The target is a PadR N-terminal domain-containing transcription regulator from Actinomycetes.

Target sequence: MLALLHERPMHGYEMIQELEQRTGGIWRPSPGSVYPTLQLLEDEGLIVAEESGGRKRFVLTDAGRPEAEAAAQNAPWQEYGAENVSQAQEFRDAAIGIMDALRQVGFNGTSEQRAQALEVLTETRRKLYAILAD

Starting minibinder: MSREDLEELLRLTRSLIEGIFRLPAPEAERRARAIASLIQRTNKGEYRRMDLIADFIVDVVEIPGLADERPRMELQSQLYILEVLVERALAARS

In silico complex, binder last:
């Protein structure tokens, strides 16, 4: 994100769109990761928000400029999206397994089994978003 | 935020979640703006995570707006998180 702000001031959602565009659609960060990161950078004094109409546009500070220059020169795409490959694969495999199970319930389940599965899905959704709310 | 503010925020959040993929874009945008406005007017930094969600909302409804599915999906996710945050804030006041 600092590499993008090296080029020009941006809104948070604009950065999401720009990162997706520059990676050819390979990487699109979520608002849930981008906006807290912008707040952290602002708390550290590396960026500031300019407000207009309730919207925030982020601009580099003097303290943030050297770090943004380094990010722009050094593989900016990896600065914000690096993940543990093994953990990502494990998460993906688990998600695929859940989708396969849901397909079996949908095609082969009774009305009661489908009702029970809906309860599981509803509770799982609540739990996952509760994790993200932490 | 007062208890009354949190209860209204919860109501608005749940209402938009219910309609997020059925409402016409102008109506979805209007309701999203109401949520962000309530947070911005009343939160005063008390719940930092709510301010961040409001920041996202005001961005997304302006550009690109909510005509397409991708921004609506992103908004839905943030609204589910907001719902949890508001429920926890209300529980803490009991």
């Amino acid at each position: 994100m600092l590499a993008l702000l090296h080029e020009r001031p941006m809104h948070g959602y604009e950065m999401i769109q720009e990162l997706e565009q520059r990676t050819g659609g390979i990487w699109r960060p979520s608002p849930g990761s981008v906006y807290p990161t912008l707040q952290l950078l602002e708390d550290e004094g590396l960026i500031v928000a300019e407000e207009s109409g309730g919207r925030k546009r982020f601009v580099l500070t003097d303290a943030g400029r050297p770090e943004a220059e380094a990010a722009a020169q050094n593989a900016p795409w990896q600065e914000y999206g690096a993940e543990n490959v093994s953990q990502a694969q494990e998460f993906r495999d688990a998600a695929i397994g859940i989708m396969d199970a849901l397909r079996q319930v949908g095609f082969n389940g009774t009305s009661e089994q489908r009702a029970q599965a809906l309860e599981v899905l509803t509770e799982t959704r609540r739990k996952l978003y509760a994790i993200l709310a932490d | 935020m007062s208890r009354e503010d949190l209860e209204e925020l919860l109501r608005l959040t749940r209402s938009l979640i219910e309609g997020i993929f059925r409402l016409p874009a102008p109506e979805a945008e209007r309701r999203a703006r109401a949520i962000a406005s309530l947070i911005q007017r009343t939160n005063k930094g008390e719940y930092r995570r709510m301010d961040l969600i409001a920041d996202f909302i005001v961005d997304v409804v302006e550009i690109p707006g909510l005509a397409d599915e991708r921004p609506r999906m992103e908004l839905q996710s943030q609204l589910y998180i907001l719902e949890v945050l508001v429920e926890r804030a209300l529980a803490a006041r009991s």

All structures and effects here are computed, with predicted interfaces compared and nothing measured.

What happens with glutamine in place of the binder's Arg93, a helix 4 residue with no lasting hold on the target? Predicted binding is essentially unchanged. Glutamine makes no steady contact either, and the starting design remains the incumbent, the best so far, on which each round builds.

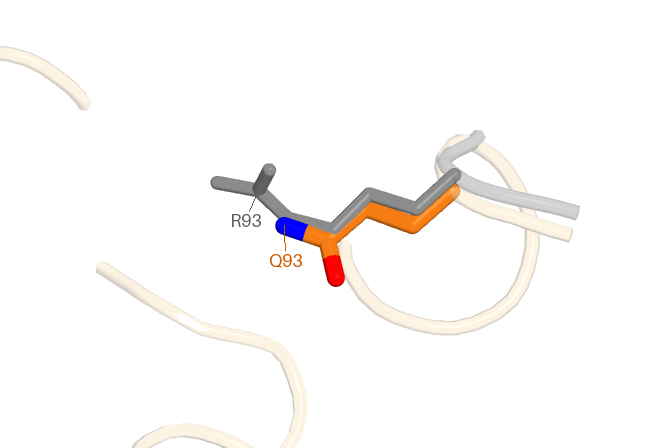
Glutamine in place of Arg93, with the old side chain gray, the new one orange, and no target residue (blue in close-ups) near enough to draw. These views use one predicted model apiece and draw its polar contacts as dashes; a bond that most other predictions lack is treated as absent in the text.

Tyr80, on helix 4, rests against the target's Arg125 and Tyr129 and hydrogen bonds to the former. How does histidine fare in its place? It scores about level with the incumbent and is not kept. Histidine preserves the packing without the hydrogen bond, suggesting that this bond adds little.

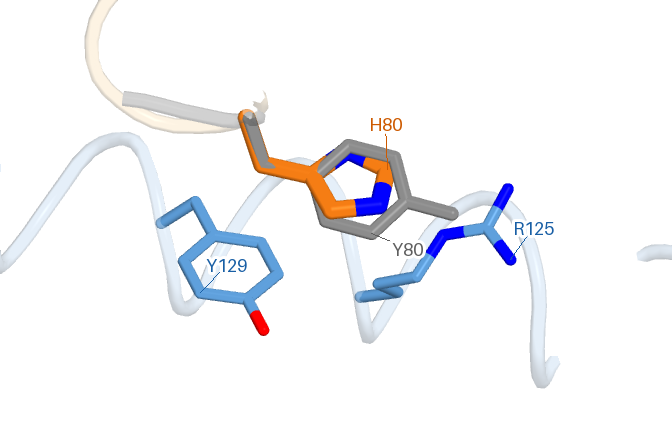
Histidine in place of Tyr80, beside target Arg125 and Tyr129.

Asp59, on helix 3, hydrogen bonds to the target's Gly12 backbone and Tyr35, packs against that tyrosine, and forms a salt bridge with target Arg55. What does alanine do in its place? The mutation is predicted to diminish binding sharply and is dropped. No reliable binding pose emerges, probably because a methyl group can replace none of those polar interactions.

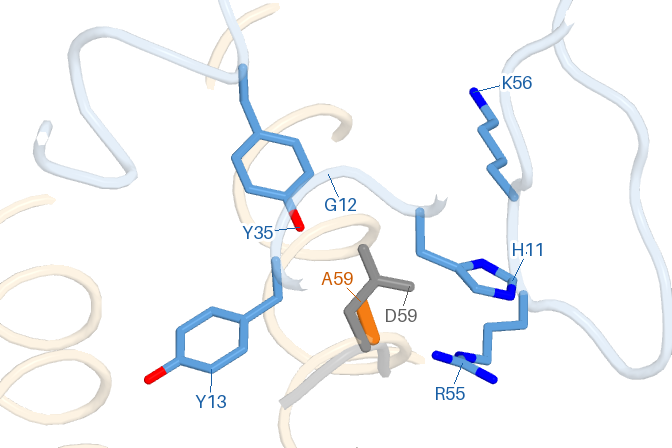
Alanine in place of Asp59, among target Gly12, Tyr35 and Arg55.

What about valine in place of Asp55, which lies one turn away, against the target's Tyr35 and Lys56, and pairs with the lysine's charge? This variant is expected to be a weaker binder, so the incumbent stays. Its placement is uncertain, but losing the salt bridge is a likely cost.

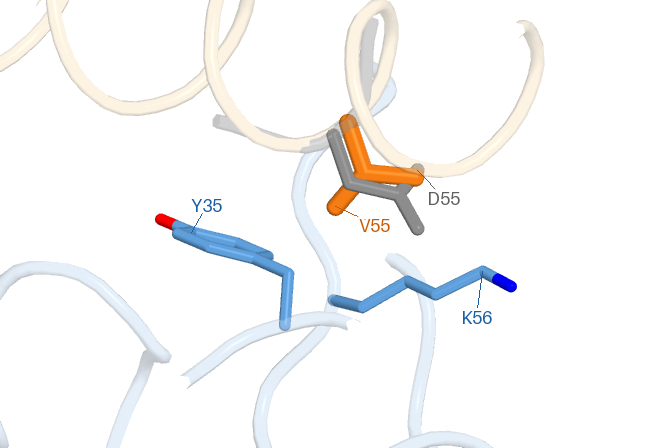
Valine in place of Asp55, with target Tyr35 and Lys56.

The next round combines glutamate in place of Asp59, methionine in place of Val60, lysine in place of Glu74 and phenylalanine in place of Leu85. Beside Asp59's polar network, Val60 touches target Tyr13. On helix 4, Leu85 meets target Ala133, while Glu74 engages the target's Tyr13, Pro31 and Arg28. What is the joint effect? The design scores far below the incumbent and is discarded. It has no dependable pose. Lengthening the acid at 59 or reversing the charge facing target Arg28 could be responsible, though neither is isolated.

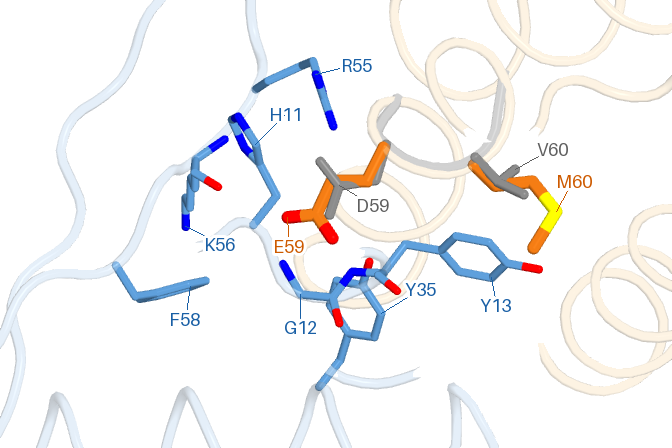
Glutamate in place of Asp59 and methionine in place of Val60, laid onto the earlier design's pose near target Tyr13, Tyr35 and Arg55.

How does serine do in place of Asp59, facing the target's Gly12, Tyr35 and Arg55? It underperforms in silico and is set aside. Its contacts cannot be assigned with confidence. A hydroxyl can hydrogen bond, but the site seems to need aspartate's charge and reach.

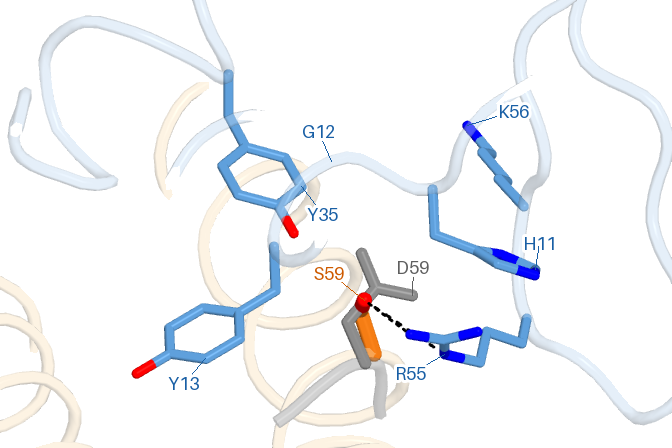
Serine in place of Asp59, facing target Gly12, Tyr35 and Arg55.

Arg49, on helix 3, hydrogen bonds to the backbone of target Leu132 and Ala133 and leans on the latter. What follows from methionine in its place? Predicted binding holds steady, and the incumbent is retained. Methionine keeps only the packing, so those bonds appear dispensable.

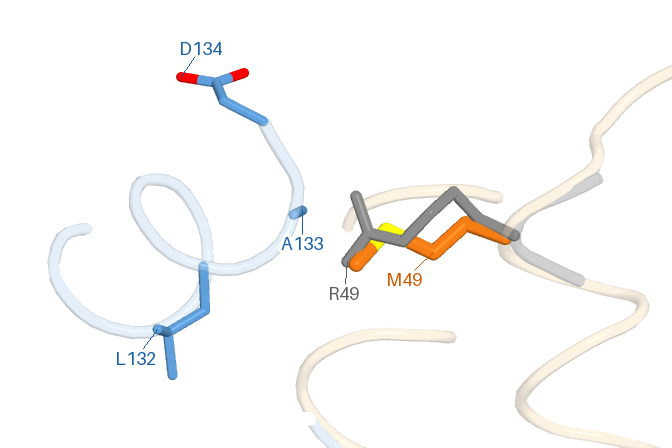
Methionine in place of Arg49, near target Leu132, Ala133 and Asp134.

Does alanine in place of Glu62, a helix 3 residue lying against target Arg55, make a difference? The two designs score about alike, and glutamate stays. Alanine still touches the arginine, which suggests that this contact does not depend on charge.

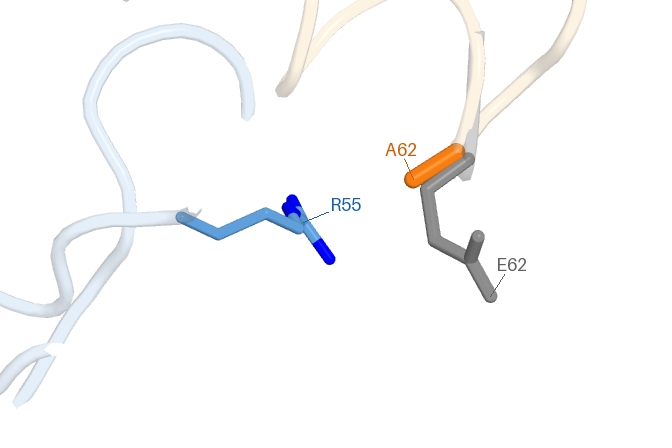
Alanine in place of Glu62, next to target Arg55.

On helix 3, Arg48 touches target Gln39 and pairs with target Asp43, while Phe56 nestles among the target's Tyr13, Pro31 and Tyr35. On helix 4, Arg70 and Glu74 form salt bridges with target Glu20 and Arg28, respectively. What happens with histidine in place of Arg48, tryptophan in place of Phe56 and glutamine in place of both Arg70 and Glu74? The combination is predicted to diminish binding and is dropped. Its pose is unreliable; lost salt bridges or crowding by tryptophan could each contribute.

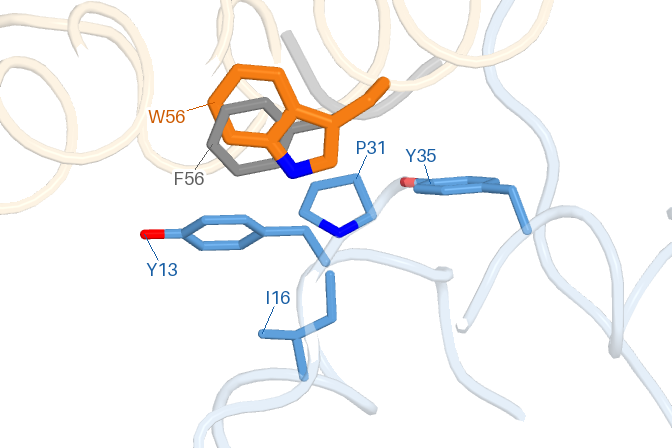
Tryptophan in place of Phe56, among target Tyr13, Pro31 and Tyr35.

Leu52, on helix 3, presses against the target's Tyr35, Pro36 and Gln39. What comes of alanine in its place? This mutation is predicted to boost binding, and the variant becomes the incumbent. Alanine reaches the same residues, and the binder's Arg48 gains a backbone hydrogen bond with target Gln39. The smaller side chain may let the helix settle closer.

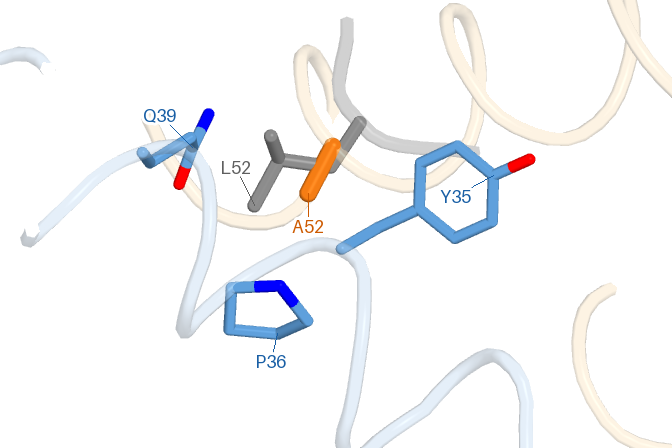
Alanine in place of Leu52, against target Tyr35, Pro36 and Gln39.

What does glutamate do in place of Arg31, a helix 2 residue without persistent target contacts? Predicted binding is much the same, so arginine stays. Glutamate also finds no steady partner, which probably explains why the charge reversal is tolerated.

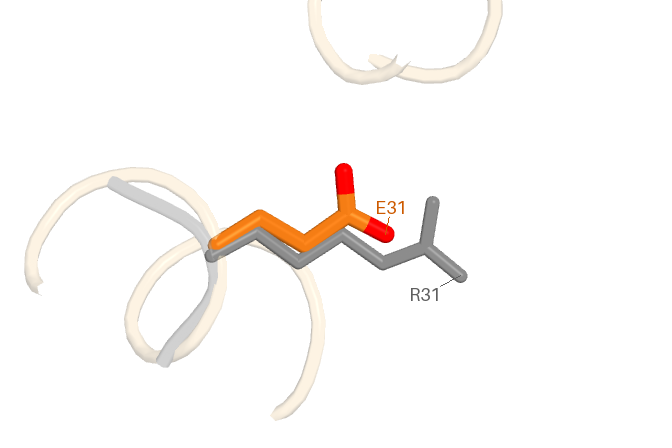
Glutamate in place of Arg31, with no target residue near enough to draw.

How does serine fare in place of Glu62, against target Arg55? It roughly matches the incumbent in silico and is not adopted. Like alanine, serine keeps the contact, again suggesting that the acid is optional.

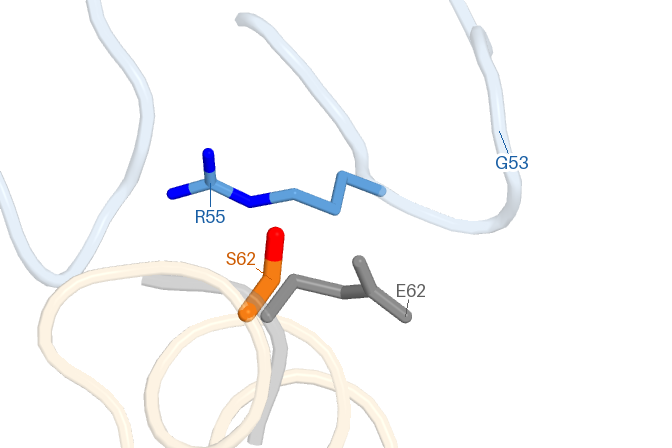
Serine in place of Glu62, near target Gly53 and Arg55.

Pro64, in the loop after helix 3, rests on target Tyr13. What follows from leucine in its place? The variant is expected to be a far weaker binder and is discarded. Leucine still meets the tyrosine, and the binder's Asp59 even gains a hydrogen bond to that residue's backbone, so contacts do not explain the loss. Proline's rigidity may help shape the loop.

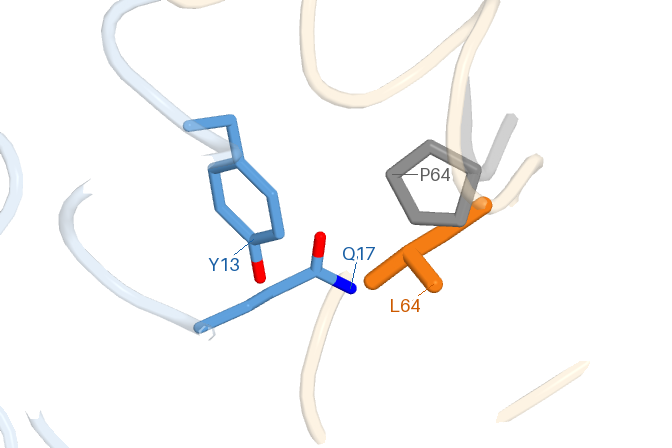
Leucine in place of Pro64, beside target Tyr13 and Gln17.

What about serine in place of Val84, which sits on helix 4 against the target's Tyr129, Ala130 and Ala133? It outperforms the incumbent in silico and is carried forward. Serine only grazes those residues, and the binder's Arg88 loses its hydrogen bond to the target's Ala130 backbone. These thinner contacts offer no clear reason for the gain.

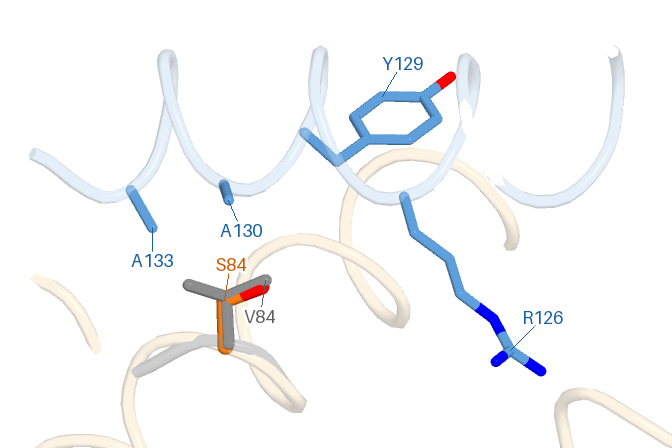
Serine in place of Val84, near target Tyr129, Ala130 and Ala133.

On helix 3, Arg49 bonds to the backbone of target Leu132 and Ala133, and Val58 touches target Arg55. On helix 4, Glu74 pairs with target Arg28, and Leu85 meets target Ala133. What comes of glutamine in place of Arg49, isoleucine in place of Val58, arginine in place of Glu74 and phenylalanine in place of Leu85? The design scores far below the incumbent and is set aside. Gln49 and Phe85 lose steady contact, while Ile58 touches target Gly54 and Arg55. Arg74 still engages target Tyr13 and Pro31 but switches its salt bridge to target Glu20. Positive charge near target Arg28 is a plausible cost, though the other mutations may contribute.

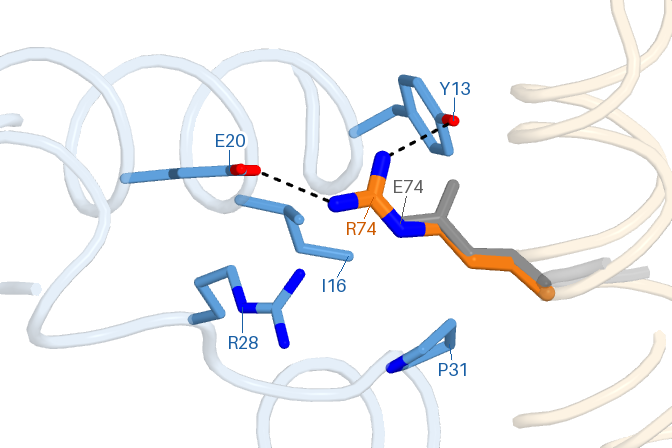
Arginine in place of Glu74, among target Tyr13, Glu20, Arg28 and Pro31.

Val58 leans on target Arg55, and the loop residue Ile63 brushes target Tyr13 and Arg55. On helix 4, Ile81 lies against target Tyr129 and Leu132, while Ser84 skims the same stretch. What happens with alanine in place of Val58, tyrosine in place of Ile63, arginine in place of Ile81 and alanine in place of Ser84? The variant is expected to be a stronger binder and becomes the incumbent. Ala58 and Tyr63 make only glancing contact, and Ala84 none that lasts. Arg81 hydrogen bonds to the backbone of target Gly32, and the binder's Gln40 to that of target Gly54. These bonds may outweigh the lost packing, but no single mutation can be credited.

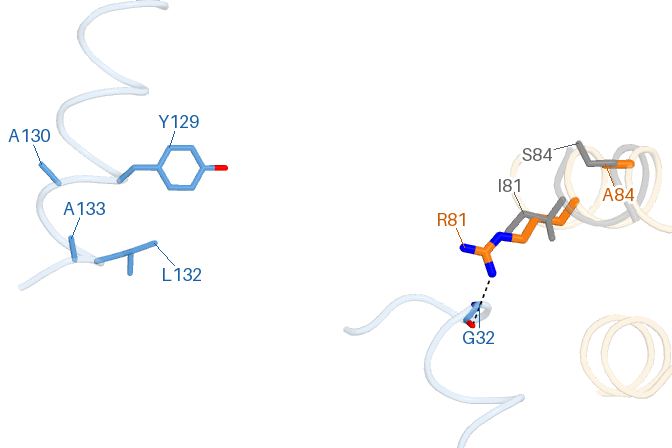
Arginine in place of Ile81 and alanine in place of Ser84, near target Gly32, Tyr129 and Leu132.

This design is the best overall, with predicted binding far above that of the start.

Final minibinder: MSREDLEELLRLTRSLIEGIFRLPAPEAERRARAIASLIQRTNKGEYRRMDAIADFIADVVEYPGLADERPRMELQSQLYRLEALVERALAARS

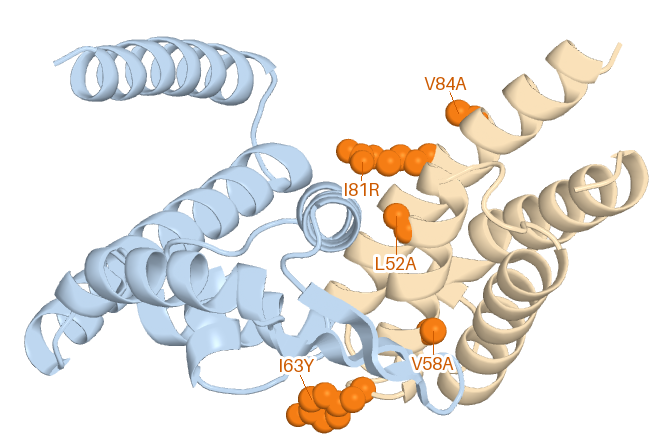
The final complex, with the target pale blue, the binder pale orange and side chains that differ from the start as orange spheres.

The predictions favor a binder that grips the target around Tyr13, Pro31 and Tyr35. On the binder's helix 3, that means aspartates at 55 and 59 facing target Lys56 and Arg55, nonpolar packing from Phe56 and Val60, and a small alanine at 52. The best design also keeps Pro64 and the salt bridges of Arg48, Arg70 and Glu74, and adds Arg81, although these charged residues, like Phe56 and Val60, are only changed in combination. Positions 49, 62 and 80 tolerate the single mutations tried, and snug packing at 84 appears unnecessary. The predictions argue against replacing Asp55, Asp59 or Pro64 and, less conclusively, against positive charge at 74.